Designing a minibinder against a DUF1492 domain-containing protein

The target is a DUF1492 domain-containing protein from Halanaerobiaceae.

Target sequence: MTIKAGLDNSVFRFVEHELYNYQETIKDLKEINHDDIETKSSGNLLPYDRYSSNRSYPWGSSTEDCGIDLITNKIAYRMKRTIEAIGRAKKRLDDEKKELFRLKYQKGMSWQQITIEINISRRTYYRWRDEIVYITAEEMGLC

Starting binder sequence: MSEKEIKNLKILLEAMVYQLFRENYRNGISPEAEELFRKAMKVLESDASPDEIRKAIKEVKDFMDKQ

Co-folded model of the target and the binder:
Amino acid sequence: MTIKAGLDNSVFRFVEHELYNYQETIKDLKEINHDDIETKSSGNLLPYDRYSSNRSYPWGSSTEDCGIDLITNKIAYRMKRTIEAIGRAKKRLDDEKKELFRLKYQKGMSWQQITIEINISRRTYYRWRDEIVYITAEEMGLC
Amino acid sequence: MSEKEIKNLKILLEAMVYQLFRENYRNGISPEAEELFRKAMKVLESDASPDEIRKAIKEVKDFMDKQ
């Protein structure tokens, strides 16, 4: 089965990019969640924005009226769903493809390094790569 | 075919929005960047035409090129 035959190039590129960024996205989202907790705890002030009304909204506005907080939360939520989809995709992989995932997307190793490391052919490498990308695209709802 | 084109353009826009967000989150989101995010999200969440999506992509790309 040729996974590329089932995915538009734009989908394939997006999924691979998010796979490469998986760990960094998790890190970034933890920082966003920490800031959200501080916002809820303080009620009136944020570490950076506590002394500024430049959030474009006056005090007393509903959460729907706080434009910057709303749009930040929307984008973070979409990114969170993306890493959750990758997590589900990882669980669907057998051990060999989980190892390829780790070496390629987490350690950034080349196909030449990986084929030697886990003793697979170049053809097998690309077949497994395509399967990882396709499964991830399915979990993201992109195919 | 138009539906597939729209889907692919929205995926590109989404990728660009994620990248812009990653680049700007820690330094604070400027009013200009906030407006771009708002416009882009509206396009992603609506029945936008291919031309509307291409315009949003161009605006985000132009902003990123200026940074």

All structures and binding outcomes here are computed predictions, with no affinity measurements to back them.

The first mutant, K4Y/N8E/I11V/Y18R, is predicted to bind far worse than the starting binder. Binder Y18 lies against target F14, E18, R78 and M79. Arginine there forms a salt bridge with target E18 but gives up F14. Binder E8 brings a negative charge close to target D8, Y4 only grazes that aspartate, and the shorter valine at 11 no longer reaches target V11. Any of these could contribute. The starting binder remains the working design, the best so far and the base for new swaps.

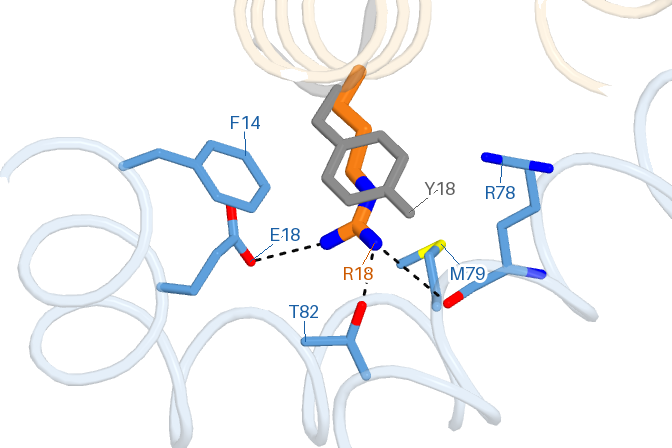
Y18R, with the old side chain in gray, the new one in orange, and target F14, E18, R78, M79 and T82 in blue. In every panel, a dashed line is a polar contact in that particular model; the description keeps to bonds found in a majority of the models.

With Y18Q/R22N/R26K/I29Y, the modelled interface deteriorates sharply, and the binder docks differently. Q18 retains only target F14 among the tyrosine's partners, and Y29 in the binder's loop lands on target S10. The salt bridges from binder R22 to target E18 and from binder R26 to target D28 and E31 disappear, which may help unseat the first helix.

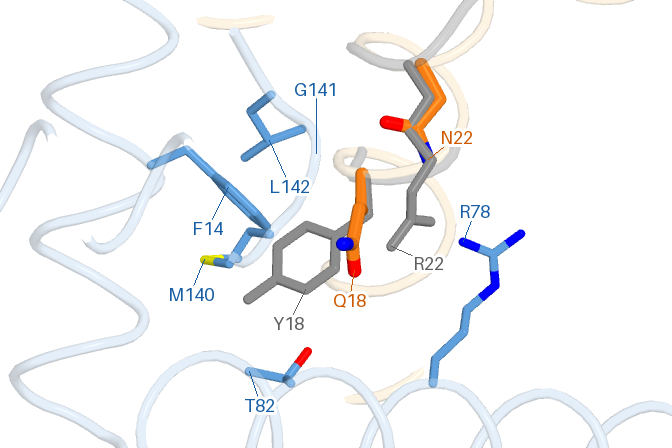
Y18Q and R22N, with the old binder laid onto the new pose, near target F14, R78, T82 and L142.

M41L is predicted to bind better. In the binder's second helix, methionine touches target I71, I75 and R78, while leucine keeps both isoleucines and trades R78 for K74. Elsewhere, binder L44 meets target R78, binder E14 meets target F14, and binder Y18 gains a hydrogen bond to target T82, although binder E34 loses one to the backbone of target I68. The compact, branched leucine may seat the helices more snugly. M41L enters the working design.

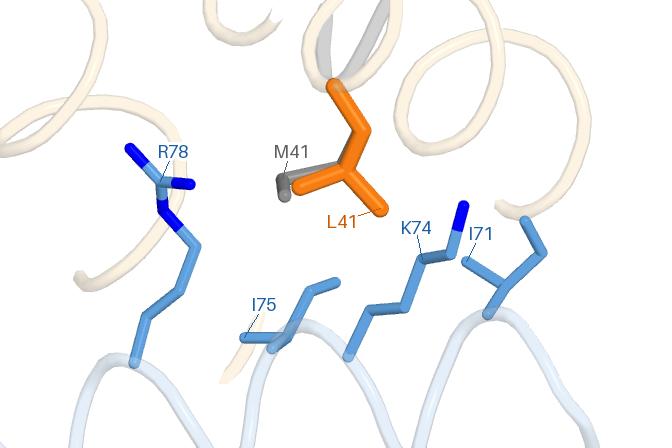
M41L beside target I71, K74, I75 and R78.

Y18L/L41K is expected to be a much weaker binder than the new working design. It cannot be placed reliably on the target, so only the old contacts offer clues. The swaps remove the broad ring lying between target F14 and M79 and put a positive charge where leucine meets target I71, I75 and the already positive K74.

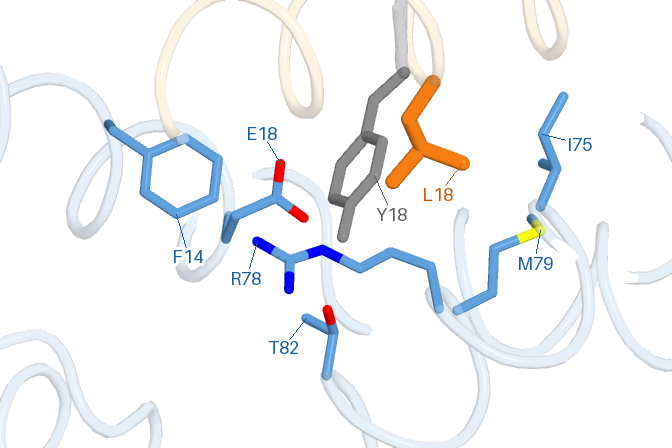
Y18L among target F14, E18, I75, R78 and M79.

E14Q alone makes the modelled interface deteriorate greatly. Glutamine still touches target F14, but the glutamate's salt bridge with target R78 becomes a hydrogen bond. The two side chains are nearly the same size, which suggests that in this background R78 needs the negative charge.

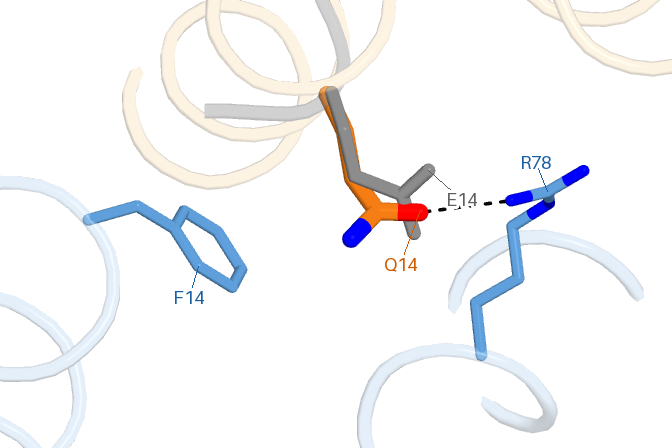
E14Q next to target F14 and R78.

R22Y is predicted to bind far worse. Binder R22 pairs with target E18, hydrogen-bonds to T25 and rests against N21 and M79. With tyrosine, the binder shifts to another pose, where the ring merely brushes target R81, M140, G141 and L142. The arginine's reach and charge probably help fix the binder's orientation.

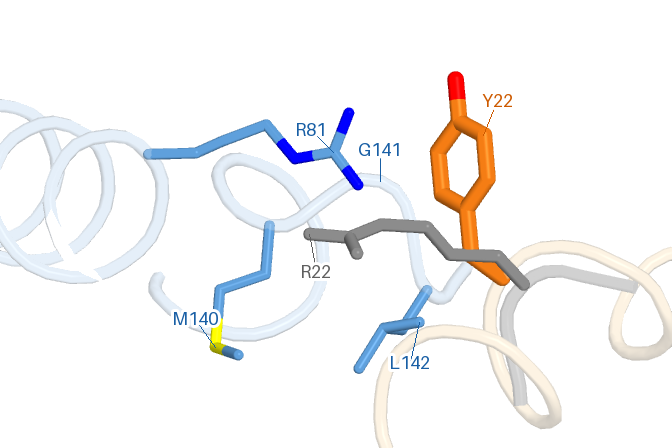
R22Y, with the old binder laid onto the new pose, near target R81, M140, G141 and L142.

For R22T/L41F, the prediction is a much weaker binder, with no dependable docking arrangement. Threonine cannot reproduce the salt bridge to target E18, and phenylalanine may crowd the leucine's place against target I71 and I75. The two effects cannot be separated.

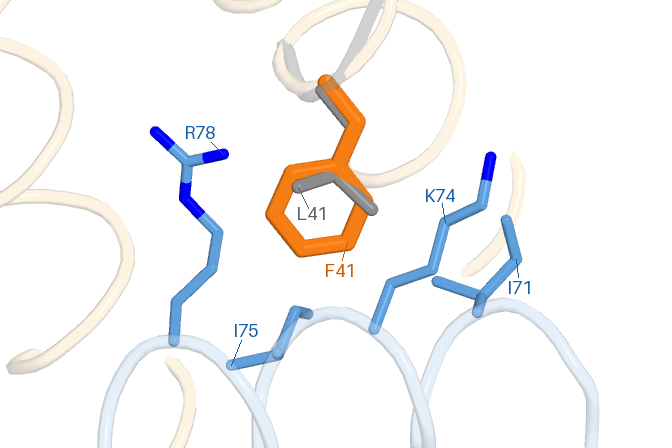
L41F, with the mutant laid onto the earlier design's pose, beside target I71, K74, I75 and R78.

The modelled interface deteriorates severely with E14I/R22E/Y25W/E34I, and the binder's position becomes uncertain. Isoleucine at 14 removes the charge partner of target R78, while glutamate at 22 would face the like-charged target E18. These seem the likeliest causes, though the swaps at 25 and 34 also alter side chains that touch target I32 and I71, respectively.

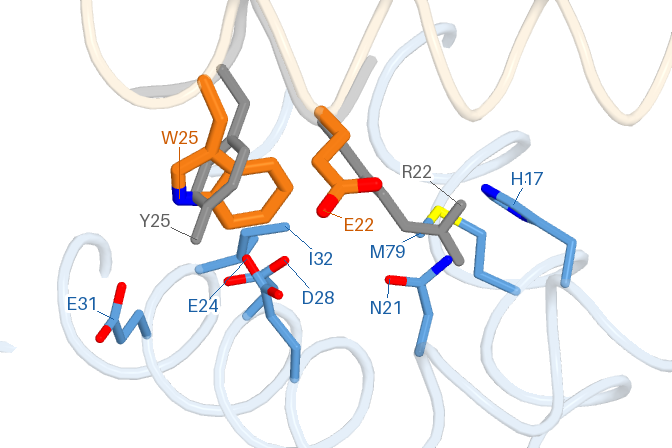
R22E and Y25W, with the mutant laid onto the earlier design's pose, near target N21, D28, E31, I32 and M79.

A15I/Y18L/F21M/L41H is predicted to bind much worse and yields no trustworthy complex. It removes two binder rings, Y18 and F21, the latter nestled among target I32, T72, I75 and M79. It also puts a branched side chain against target F14 and a polar histidine by target I71 and I75. Disrupted hydrophobic packing is a plausible explanation.

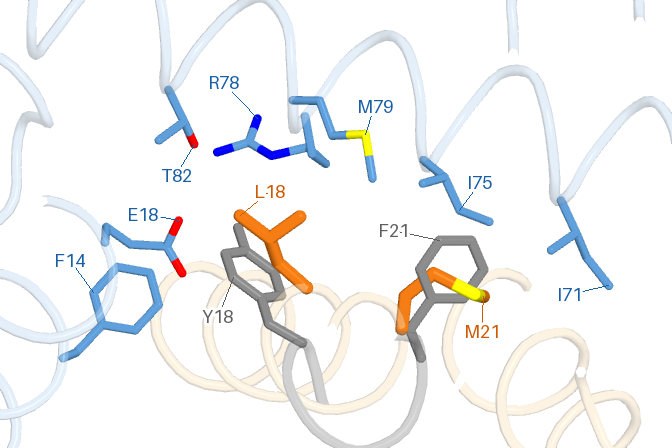
Y18L and F21M with target F14, I71, I75, R78 and M79.

The single swap L44D is expected to give a far weaker binder. Binder L44 leans on target R78, and although aspartate could in principle pair with arginine, no convincing bound pose emerges. The position may need a nonpolar side chain, and aspartate is also a poor helix former.

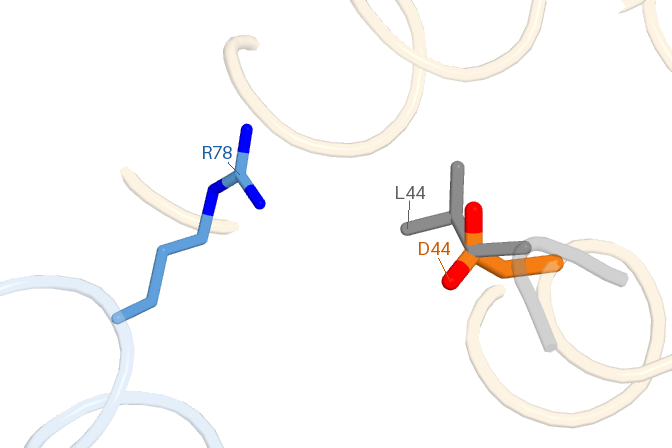
L44D beside target R78.

Predicted binding is far worse with F21Q, and the docking is unresolved. Glutamine puts a polar amide where the ring meets target I32, T72, I75 and M79. This largely nonpolar patch probably offers too little hydrogen bonding to repay stripping water from the amide.

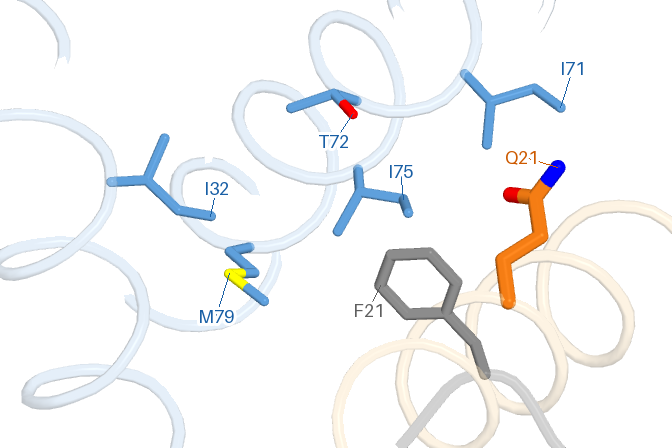
F21Q among target I32, I71, T72, I75 and M79.

In K7I/N8M/V17K/L44D, the modelled interface deteriorates drastically, leaving no reliable contacts to inspect. The swaps remove the side chains of binder K7, which hydrogen-bonds to the backbone of target L142, and binder N8, which bonds to target D8 and S10. Lysine at 17 would bring a charge against target I75. Since L44D is very damaging alone, the result says little about the other three.

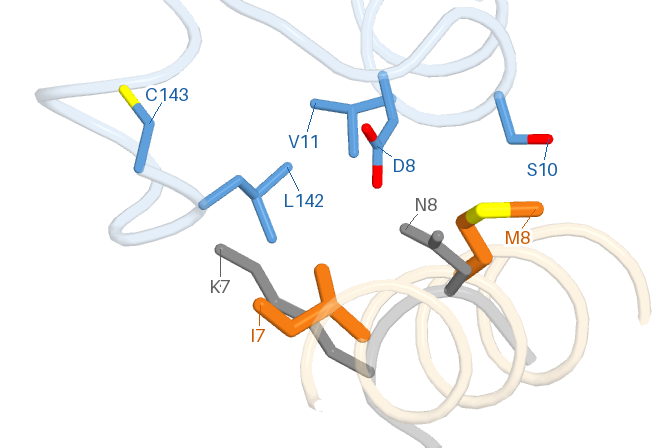
N8M and K7I near target D8, S10, V11 and L142.

N8Q/V17W/Y18R/E45D is expected to be a much weaker binder, and its placement is in doubt. It removes the ring at 18 and puts bulky tryptophan where a small valine meets target I75, either of which could spoil the fit. The milder swaps lengthen the amide by target D8 and shorten the acid paired with target K74.

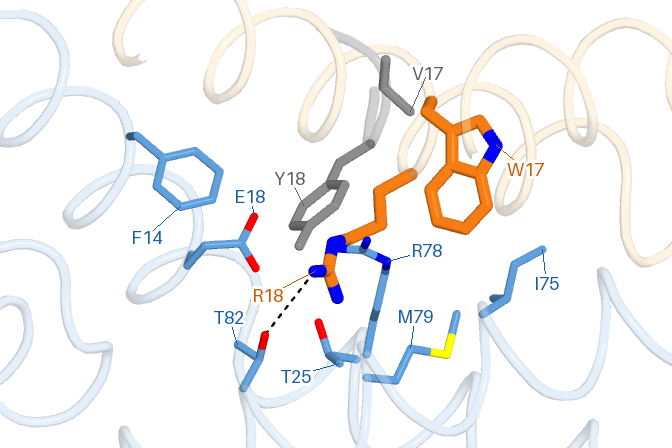
Y18R and V17W with target F14, E18, I75, R78 and M79.

F21L is predicted to bind far worse, with no well-defined pose. Leucine is hydrophobic, but it is smaller than phenylalanine and lacks a flat face. Together with F21Q, this suggests that spanning target I32, T72, I75 and M79 takes the ring's size and shape as well as its nonpolar character.

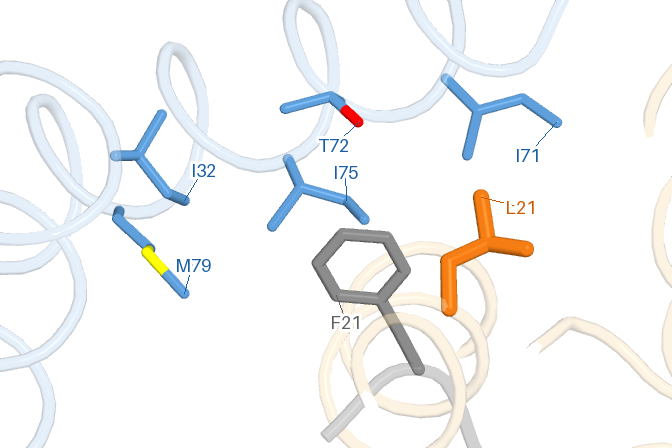
F21L among target I32, I71, T72, I75 and M79.

With A15M/Y18F, the modelled interface improves. Binder A15 touches only target F14, whereas methionine also reaches R13 and H17. Phenylalanine at 18 gives up the tyrosine's hydrogen bonds to target T82 and the R78 backbone but stays against F14, E18, R78 and M79, so the ring appears to matter more than its hydroxyl. Binder I11 also picks up target S10, while binder E14 loses touch with target F14. The methionine's wider coverage may explain the gain, but neither swap is tested alone. Both join the working design.

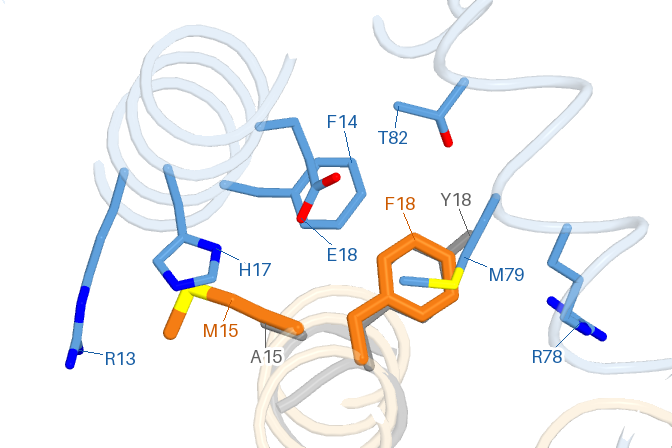
Y18F and A15M with target R13, F14, H17, E18, R78 and M79.

R22A is expected to be a far weaker binder than this updated design, and it finds no credible placement. Alanine suits a helix and adds no bulk, so the likely cause is simply the loss of the arginine's interactions with target E18, N21, T25 and M79.

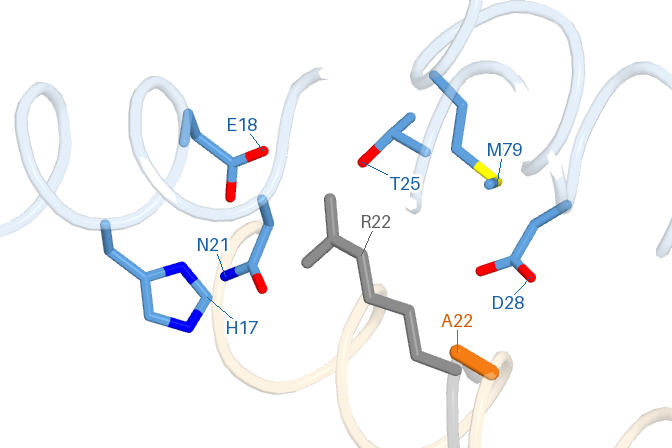
R22A near target E18, N21, T25 and M79.

I11V/E14Q/F37L/E45D is predicted to bind better. The smaller binder V11 keeps target S10, V11, F14 and L142, and binder L37 keeps target I71 and I75, while binder F18 now reaches I75 too. Q14 touches target F14 and again replaces the salt bridge to target R78 with a hydrogen bond. This time, however, binder D45 pairs with both target K74 and R78, where E45 pairs only with K74. That replacement charge may be why E14Q is tolerated here, although no single swap can be credited. All four are carried into the working design.

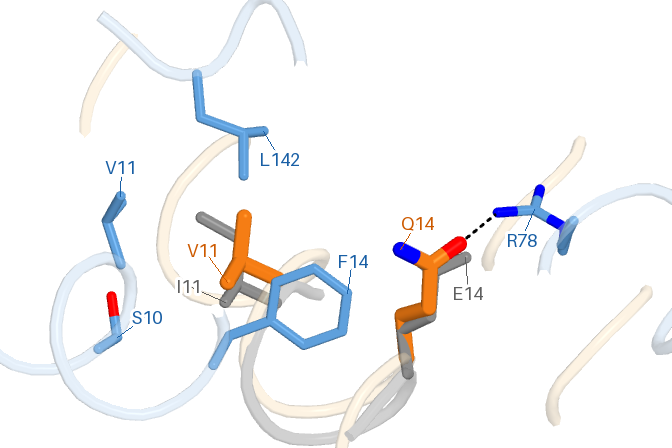
I11V and E14Q with target S10, V11, F14, R78 and L142.

The modelled interface deteriorates with L44K. Where leucine rests on target R78, lysine sets a second positive charge beside it. Binder Q14 loses its hydrogen bond to that arginine, and binder L37 and L41 lose target I71 and I75, respectively. New hydrogen bonds from binder Y25 to target D35 and the I32 backbone apparently do not compensate. With both aspartate and lysine faring poorly, position 44 seems to prefer a nonpolar residue, and leucine stays.

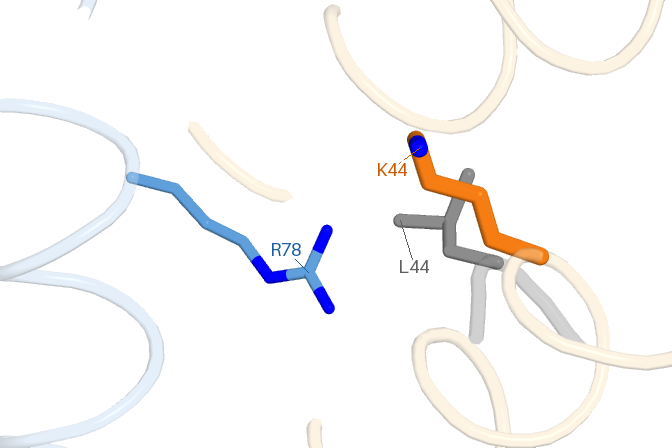
L44K beside target R78.

Q14N leaves predicted binding about the same. Asparagine loses the glutamine's contact with target F14 but preserves the hydrogen bond to target R78, suggesting that the F14 contact adds little from this position. The working design keeps Q14.

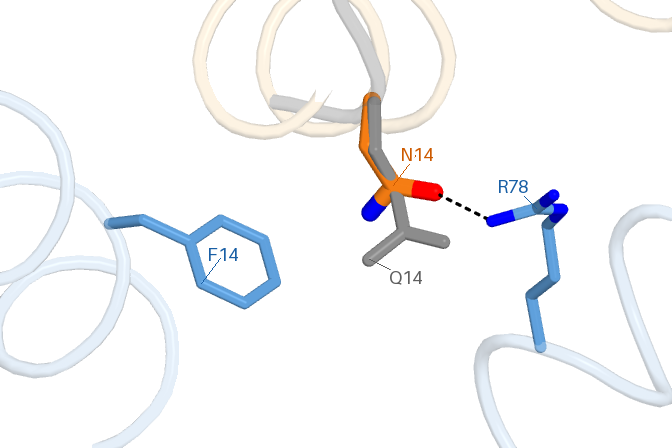
Q14N next to target F14 and R78.

The best design overall carries I11V/E14Q/A15M/Y18F/F37L/M41L/E45D. It is predicted to bind far better than the starting binder, and its interface is modelled with confidence.

Final binder sequence: MSEKEIKNLKVLLQMMVFQLFRENYRNGISPEAEELLRKALKVLDSDASPDEIRKAIKEVKDFMDKQ

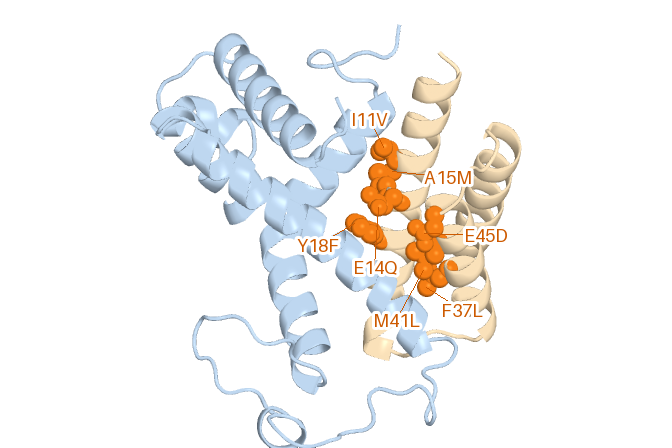
The final complex, with the target in pale blue, the binder in pale orange, and side chains that differ from the start as orange spheres.

Against this target, the predictions favor a first helix with aromatic rings at binder positions 18 and 21, covering target F14, I32, I75 and M79, and arginine at 22 to pair with target E18. Single swaps support F21 and R22, while the case for a ring at 18 rests on combined swaps. Around this core, the favored binder has methionine at 15 reaching target R13 and H17, small hydrophobic residues at 11 and 17, asparagine at 8 bonding to target D8, and arginine at 26 facing target D28 and E31.

On the second helix, the predictions favor leucines at binder positions 37, 41 and 44, along target I71, I75 and R78. Target R78 also appears to need an acidic partner, from either binder E14 or D45, and with D45 present a neutral amide serves at 14. The changes to avoid are replacing binder R22, losing either central ring, putting a charge at 44, and leaving target R78 without a salt bridge.